Side-chain swaps in a nanobody designed against 4-carboxymuconolactone decarboxylase

The target was a bacterial 4-carboxymuconolactone decarboxylase. The site comprised a helix and the following loop near its N-terminus, part of a central helix, and a helix end and loop near its C-terminus.

Target sequence: MSDDLKEKTRKTAELLFRGVDTSEGGDALWRQFDKELAKEISMFYTGRLYSREVLSQKQRELCVVAALTVLNRAEELRLHIHAARNVGATREEIAEVIFQMLVYGGAPVMVEGLKVAKRVLQERGEWKE

Starting nanobody sequence: QVQLVESGGGSVQAGGSLRLSCAASGSGAGRALLAWFRQAPGKGREGVAVIFGNPKYLDAVKGRFTISQDNAKNTLYLQMNSLKPEDTAMYYCAALKAVKSYNTLLKSDAYDYWGQGTQVTVSS

This is the structural model for those sequences.
Amino acid sequence: MSDDLKEKTRKTAELLFRGVDTSEGGDALWRQFDKELAKEISMFYTGRLYSREVLSQKQRELCVVAALTVLNRAEELRLHIHAARNVGATREEIAEVIFQMLVYGGAPVMVEGLKVAKRVLQERGEWKE
Amino acid sequence: QVQLVESGGGSVQAGGSLRLSCAASGSGAGRALLAWFRQAPGKGREGVAVIFGNPKYLDAVKGRFTISQDNAKNTLYLQMNSLKPEDTAMYYCAALKAVKSYNTLLKSDAYDYWGQGTQVTVSS
Repeated sequence: MSDDLKEKTRKTAELLFRGVDTSEGGDALWRQFDKELAKEISMFYTGRLYSREVLSQKQRELCVVAALTVLNRAEELRLHIHAARNVGATREEIAEVIFQMLVYGGAPVMVEGLKVAKRVLQERGEWKE
Repeated sequence: QVQLVESGGGSVQAGGSLRLSCAASGSGAGRALLAWFRQAPGKGREGVAVIFGNPKYLDAVKGRFTISQDNAKNTLYLQMNSLKPEDTAMYYCAALKAVKSYNTLLKSDAYDYWGQGTQVTVSS
């Protein structure tokens, strides 16, 4: 197992999820079932895929927000809205992406996405009113 | 285990400046949220500043203190300008694994790991 891949995995996870509660995320669950396979998944997913530089991390996280909104995956969406904020996507940019999913997932999916975004902004102290 | 080492404390006259540093190391240090606290003699620990996306400050230090972070070095900084005698305290770095609520970011109960502190003394 490459020390370079381990380092990329660590740095990428730190950048995306510093301060974020990931205890109910996929990585935490995978490790409960099989620690070694979970490590391999994390190194491929976080280390290889998410460390690529063709997209900026901001661009990547906005794409992930769009996909997870349409797929209606609330907890994964919560983690990635936090990650989007950590890498510089604004509240307005995140909301814009979710609003646009009306066209692709319908109003119920868009509304659930907005609820998740509101939750994240509250967790971060960025929700006014 | 997150280990936190503060530095940069000292004595200055009112109106002076100091820059505090906190070096974080150990397993999970890069994932932890870091914050500055202070404790004056006979007082409880009070949150001074934290950065979670955006900075949050104790009202008494807004405009005078600036928190910043070097993620590559896992180092948190506190630039303290226009120091007042009321700022005299032991300053601590603290680490939190995961934020549960914005309201708790400056509350000492929320933090899992603590440094040994660095003394700041401001004379009139």

All structures and outcomes were computed predictions of the interface, and none was tested by experiment. Residues were numbered sequentially along each chain, without an antibody numbering scheme.

In the starting model, binder R31 (CDR1) and V99 (CDR3) formed backbone-to-backbone hydrogen bonds with target G19. R31 also lay against target E14 and hydrogen-bonded to T22, while the binder's G30 backbone and framework N71 bonded to target R18. Binder F52 (CDR2) rested on target G19 and R124. In CDR3, A98 touched target D21, K100 formed a salt bridge with it, and Y102 covered target R124 and G125. This design served as the first lead.

Trial 1. Swapping A to G at position 32, L to M at position 33 and G to D at position 53 greatly reduced predicted binding. The original residues had only grazed target R18, G19 and R124, respectively, yet the variant could not be placed with confidence. Such light contacts did not explain the loss, although adding one glycine and removing another may have altered the loop shapes.

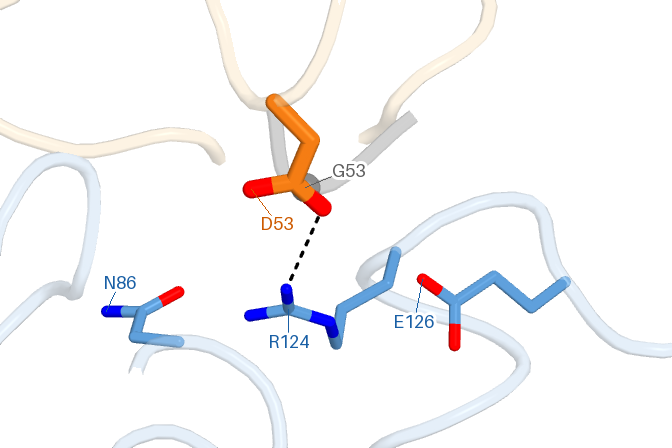
G to D at position 53 is shown near target N86, R124 and E126, with the old side chain gray, the new one orange and target residues blue. Throughout, dashed lines are the polar contacts of just the one model drawn; the discussion ignores those that don't recur across predictions.

Trial 2. G to I at position 30, with S to F at position 101, produced a large predicted loss. Binder G30 had bonded to target R18 through its backbone, and S101 had scarcely reached target E123. No reliable binding position emerged. Both swaps added hydrophobic bulk, and either could have disturbed its loop.

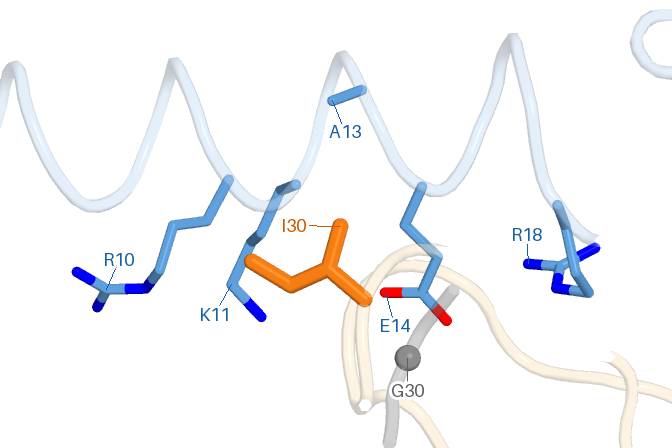
G to I at position 30 is shown with target R10, E14 and R18.

Trial 3. With G to L at position 30 and A to G at position 98, the modelled interface deteriorated. The swaps affected a backbone contact with target R18 and removed the methyl group resting on target D21. The variant's placement was uncertain, so neither contact could be followed.

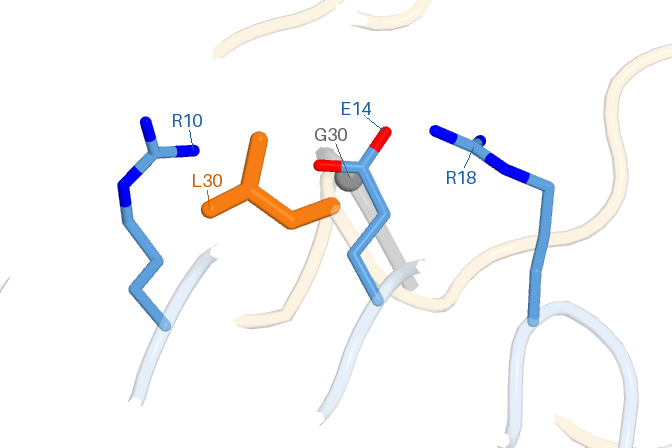
G to L at position 30 appears beside target R10, E14 and R18.

Trial 4. G to Y at position 30 and A to L at position 98 sharply reduced predicted binding. Larger side chains replaced the small residues next to target R18 and D21, and no dependable complex resulted. Crowding against this target loop was a possible cause.

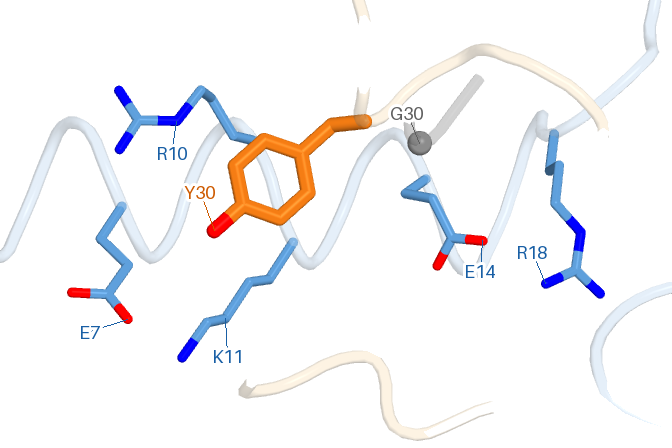
G to Y at position 30 is drawn with target E7, K11, E14 and R18.

Trial 5. Combining G to K at position 30, F to Q at position 52 and A to Y at position 98 gave a large predicted loss. The binder gave up the ring that had lain on target G19 and R124, and its orientation became uncertain. Lysine might also have been repelled by target R18, but the three effects could not be separated.

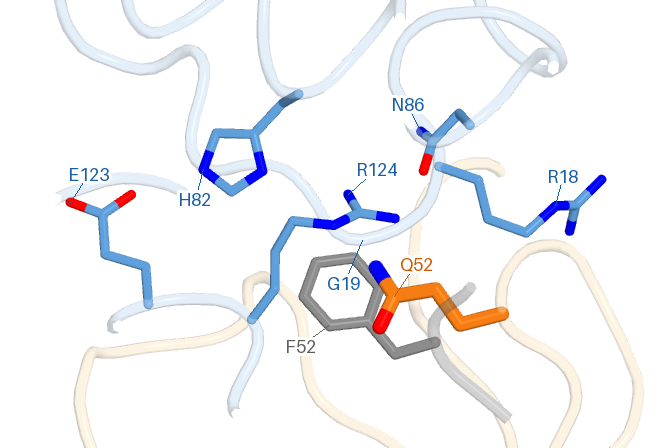
F to Q at position 52 is shown among target G19, H82 and R124.

Trial 6. After swaps of L to A at position 33 and F to Q at position 52, the modelled interface deteriorated severely. Again there was no trustworthy placement. Binder L33 had only brushed target G19, whereas F52 had spanned G19 and R124. Loss of the aromatic surface was therefore a plausible cause, although L33 may have supported the nanobody's own structure.

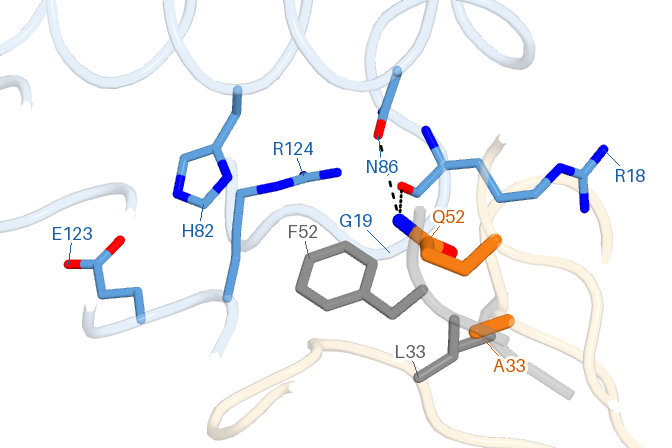
F to Q at position 52 and L to A at position 33 appear with target G19, H82 and R124.

Trial 7. A to V at position 29, G to W at position 30 and A to R at position 32 strongly reduced predicted binding. All three CDR1 positions had bordered target R18, and the variant had no well-defined position on the target. Added bulk and a positive charge may have suited that arginine poorly.

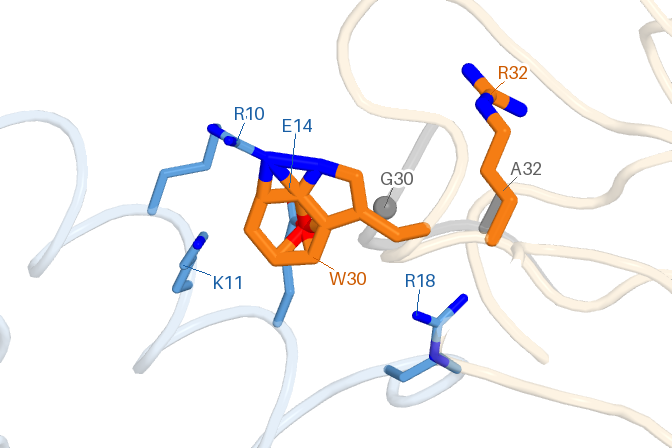
G to W at position 30 and A to R at position 32 are shown near target E14 and R18.

Trial 8. Pairing R to S at position 31 with G to W at position 53 brought a predicted loss. Binder R31 had engaged target E14, G19 and T22, while G53 lay at the margin of target R124. The new contacts could not be assigned reliably. Serine may have offered too little packing surface, or tryptophan may have needed too much room.

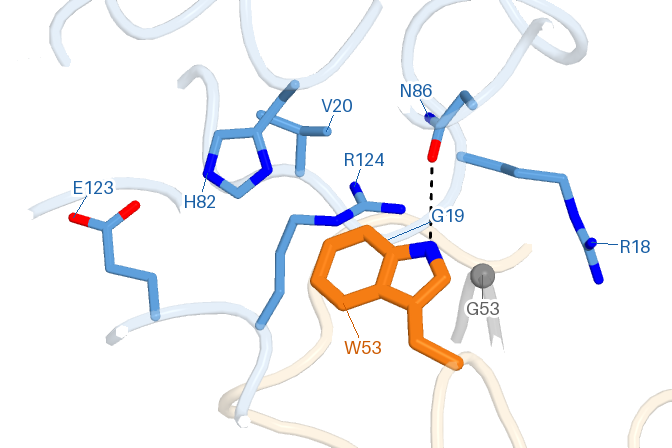
G to W at position 53 is drawn among target R18, H82, N86 and R124.

Trial 9. R to L at position 31, A to G at position 98 and Y to F at position 102 improved predicted binding. Binder L31 kept the backbone bond to target G19 and the packing on E14, lost the bond to T22, and added contact with F17. G98 only skimmed target G19 to D21, and F102 covered target R124 and G125 as tyrosine had. Binder framework N74 gained a hydrogen bond to target R18. The nonpolar pairing of leucine with target F17 plausibly helped, though no swap was isolated. All three were carried forward in the current lead.

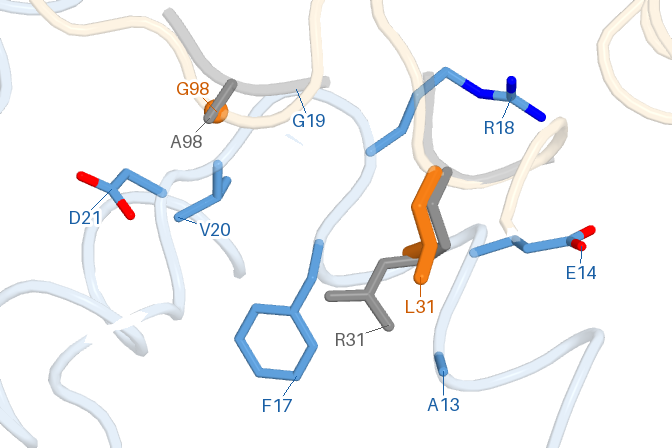
R to L at position 31 and A to G at position 98 are shown with target E14, F17, G19 and D21.

Trial 10. Swaps of L to F at position 31, N to Q at position 54 and G to V at position 98 led to a large predicted loss. Binder L31 had fitted against target E14 and F17, while N54 and G98 had made marginal contact with target E126 and the G19 loop, respectively. No credible complex was obtained. A rigid ring at 31 or a branched residue at 98 may have fitted poorly beside that loop.

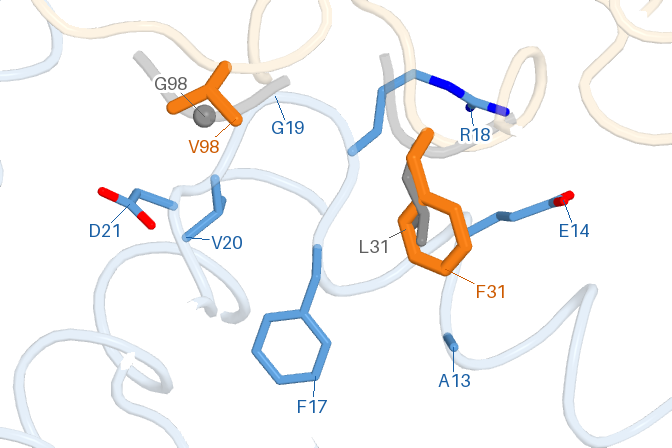
L to F at position 31 and G to V at position 98 appear near target E14, F17, V20 and D21.

Trial 11. With A to L at position 32 and N to Q at position 54, the modelled interface improved. Binder L32, like alanine, made little contact with target R18. Q54, one methylene longer than the asparagine that had grazed target E126, formed a hydrogen bond to the backbone of target G125. Binder L31 also gained contact with target A13. Glutamine's reach may have contributed, and its presence here suggested that the other swaps drove the loss in trial 10. This variant became the current lead.

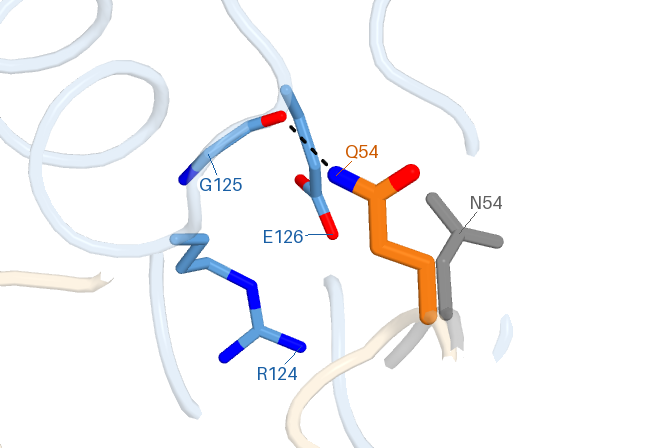
N to Q at position 54 is shown beside target R124, G125 and E126.

Trial 12. L to V at position 33 and F to W at position 52 yielded a predicted gain. In the current lead, F52 had contacted target G19, H82 and R124. W52 retained all three, added V20 and hydrogen-bonded to the target's R18 backbone, consistent with indole's broader face and NH donor. V33 remained peripheral to target G19. Elsewhere, binder Q54 bonded to the backbone of target R124 and V99 settled against target G19, while L31 lost its contact with target A13. Tryptophan seemed the likelier contributor, but was not tested alone. Both swaps entered the current lead.

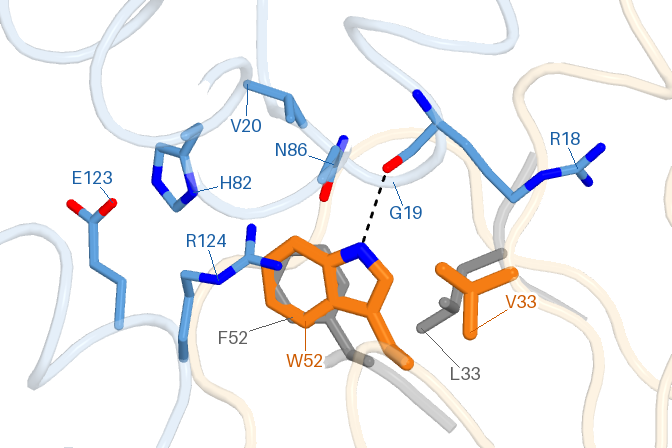
F to W at position 52 and L to V at position 33 are drawn with target R18, G19, V20, H82 and R124.

Trial 13. L to G at position 31 and F to Y at position 102 reduced predicted binding. Binder G31 preserved the backbone bond to target G19 but had no side chain to lay on E14 and F17. Y102 still covered target R124 and G125, yet lacked the backbone-to-backbone bond that F102 had by then formed with target E123. Binder Q54 also lost its bond to target R124, and N71 its packing on target R18. The result supported a role for leucine's nonpolar surface without excluding a cost from tyrosine.

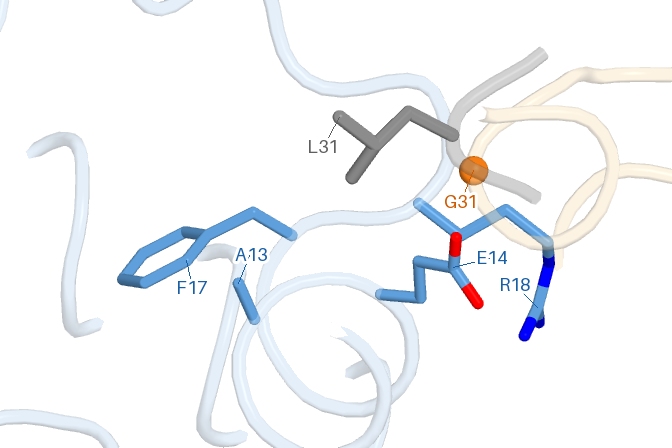
L to G at position 31 is shown with target A13, E14, F17 and R18.

Trial 14. Following W to Y at position 52 and V to N at position 99, the modelled interface deteriorated markedly. Both original residues had pressed against target G19 and hydrogen-bonded to the backbone of its loop. The variant could not be positioned reliably. Tyrosine probably could not reproduce the indole's bonding geometry, and polar asparagine may have been a poor substitute for valine's packing.

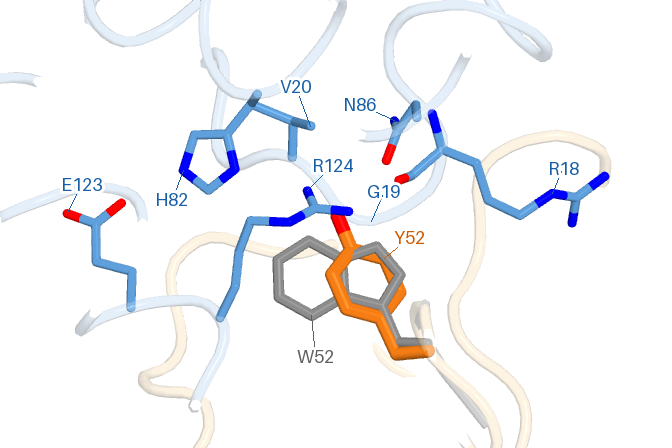
W to Y at position 52, laid onto the earlier design's pose, appears with target R18, G19, H82 and R124.

Trial 15. L to D at position 31 and F to Q at position 102 caused a large predicted loss. Polar groups replaced the nonpolar surfaces facing target E14 and F17 on one side and R124 and G125 on the other, and no convincing complex remained. Repulsion between aspartate and target E14 may have added to the cost.

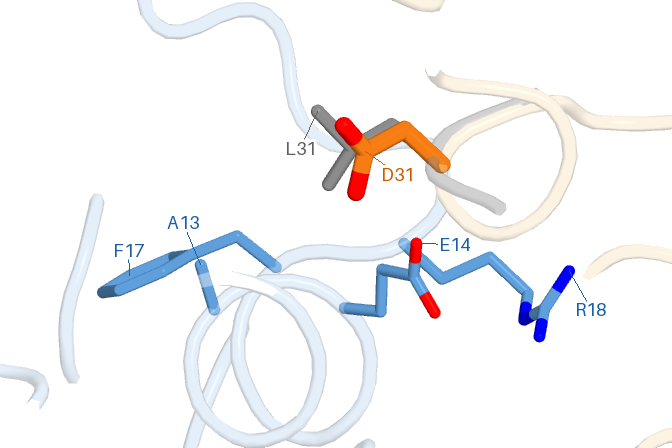
L to D at position 31 is drawn near target A13, E14, F17 and R18.

The best design came from trial 12, with predicted binding greatly improved over the start. It differed by L31, L32, V33, W52, Q54, G98 and F102.

Final nanobody sequence: QVQLVESGGGSVQAGGSLRLSCAASGSGAGLLVLAWFRQAPGKGREGVAVIWGQPKYLDAVKGRFTISQDNAKNTLYLQMNSLKPEDTAMYYCAALKGVKSFNTLLKSDAYDYWGQGTQVTVSS

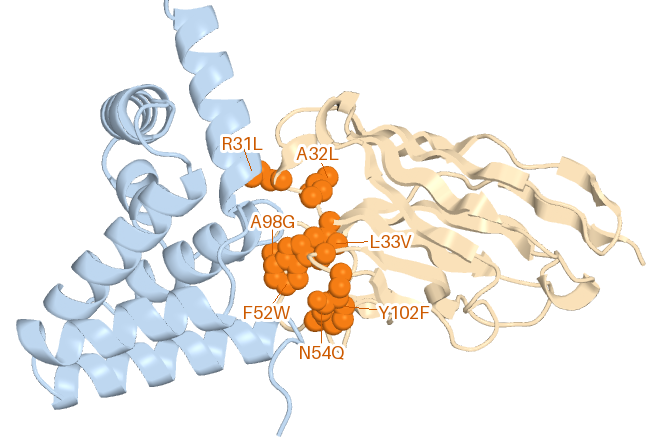
The whole final complex is shown with the target pale blue, the binder pale orange and side chains that differ from the start as orange spheres.

Overall, the predictions favored a binder that held the target's R18 to D21 loop while also covering E123 to G125. Backbone hydrogen bonds linked binder G30 and L32 to target R18, L31 and V99 to target G19, and F102 to target E123. The favored side chains were leucine at 31 against target E14 and F17, tryptophan at 52 bridging the loop to target H82 and R124, glutamine at 54 reaching the target's R124 backbone, and phenylalanine at 102 over target R124 and G125. Binder V99 supplied nonpolar packing on target G19, and K100, never varied, paired with target D21. The predictions disfavored variants that replaced G30 or G53, enlarged position 98 beyond alanine, or put small or acidic residues at 31 or glutamine at 52 or 102. Because every trial combined swaps, these preferences for individual positions remained inferences.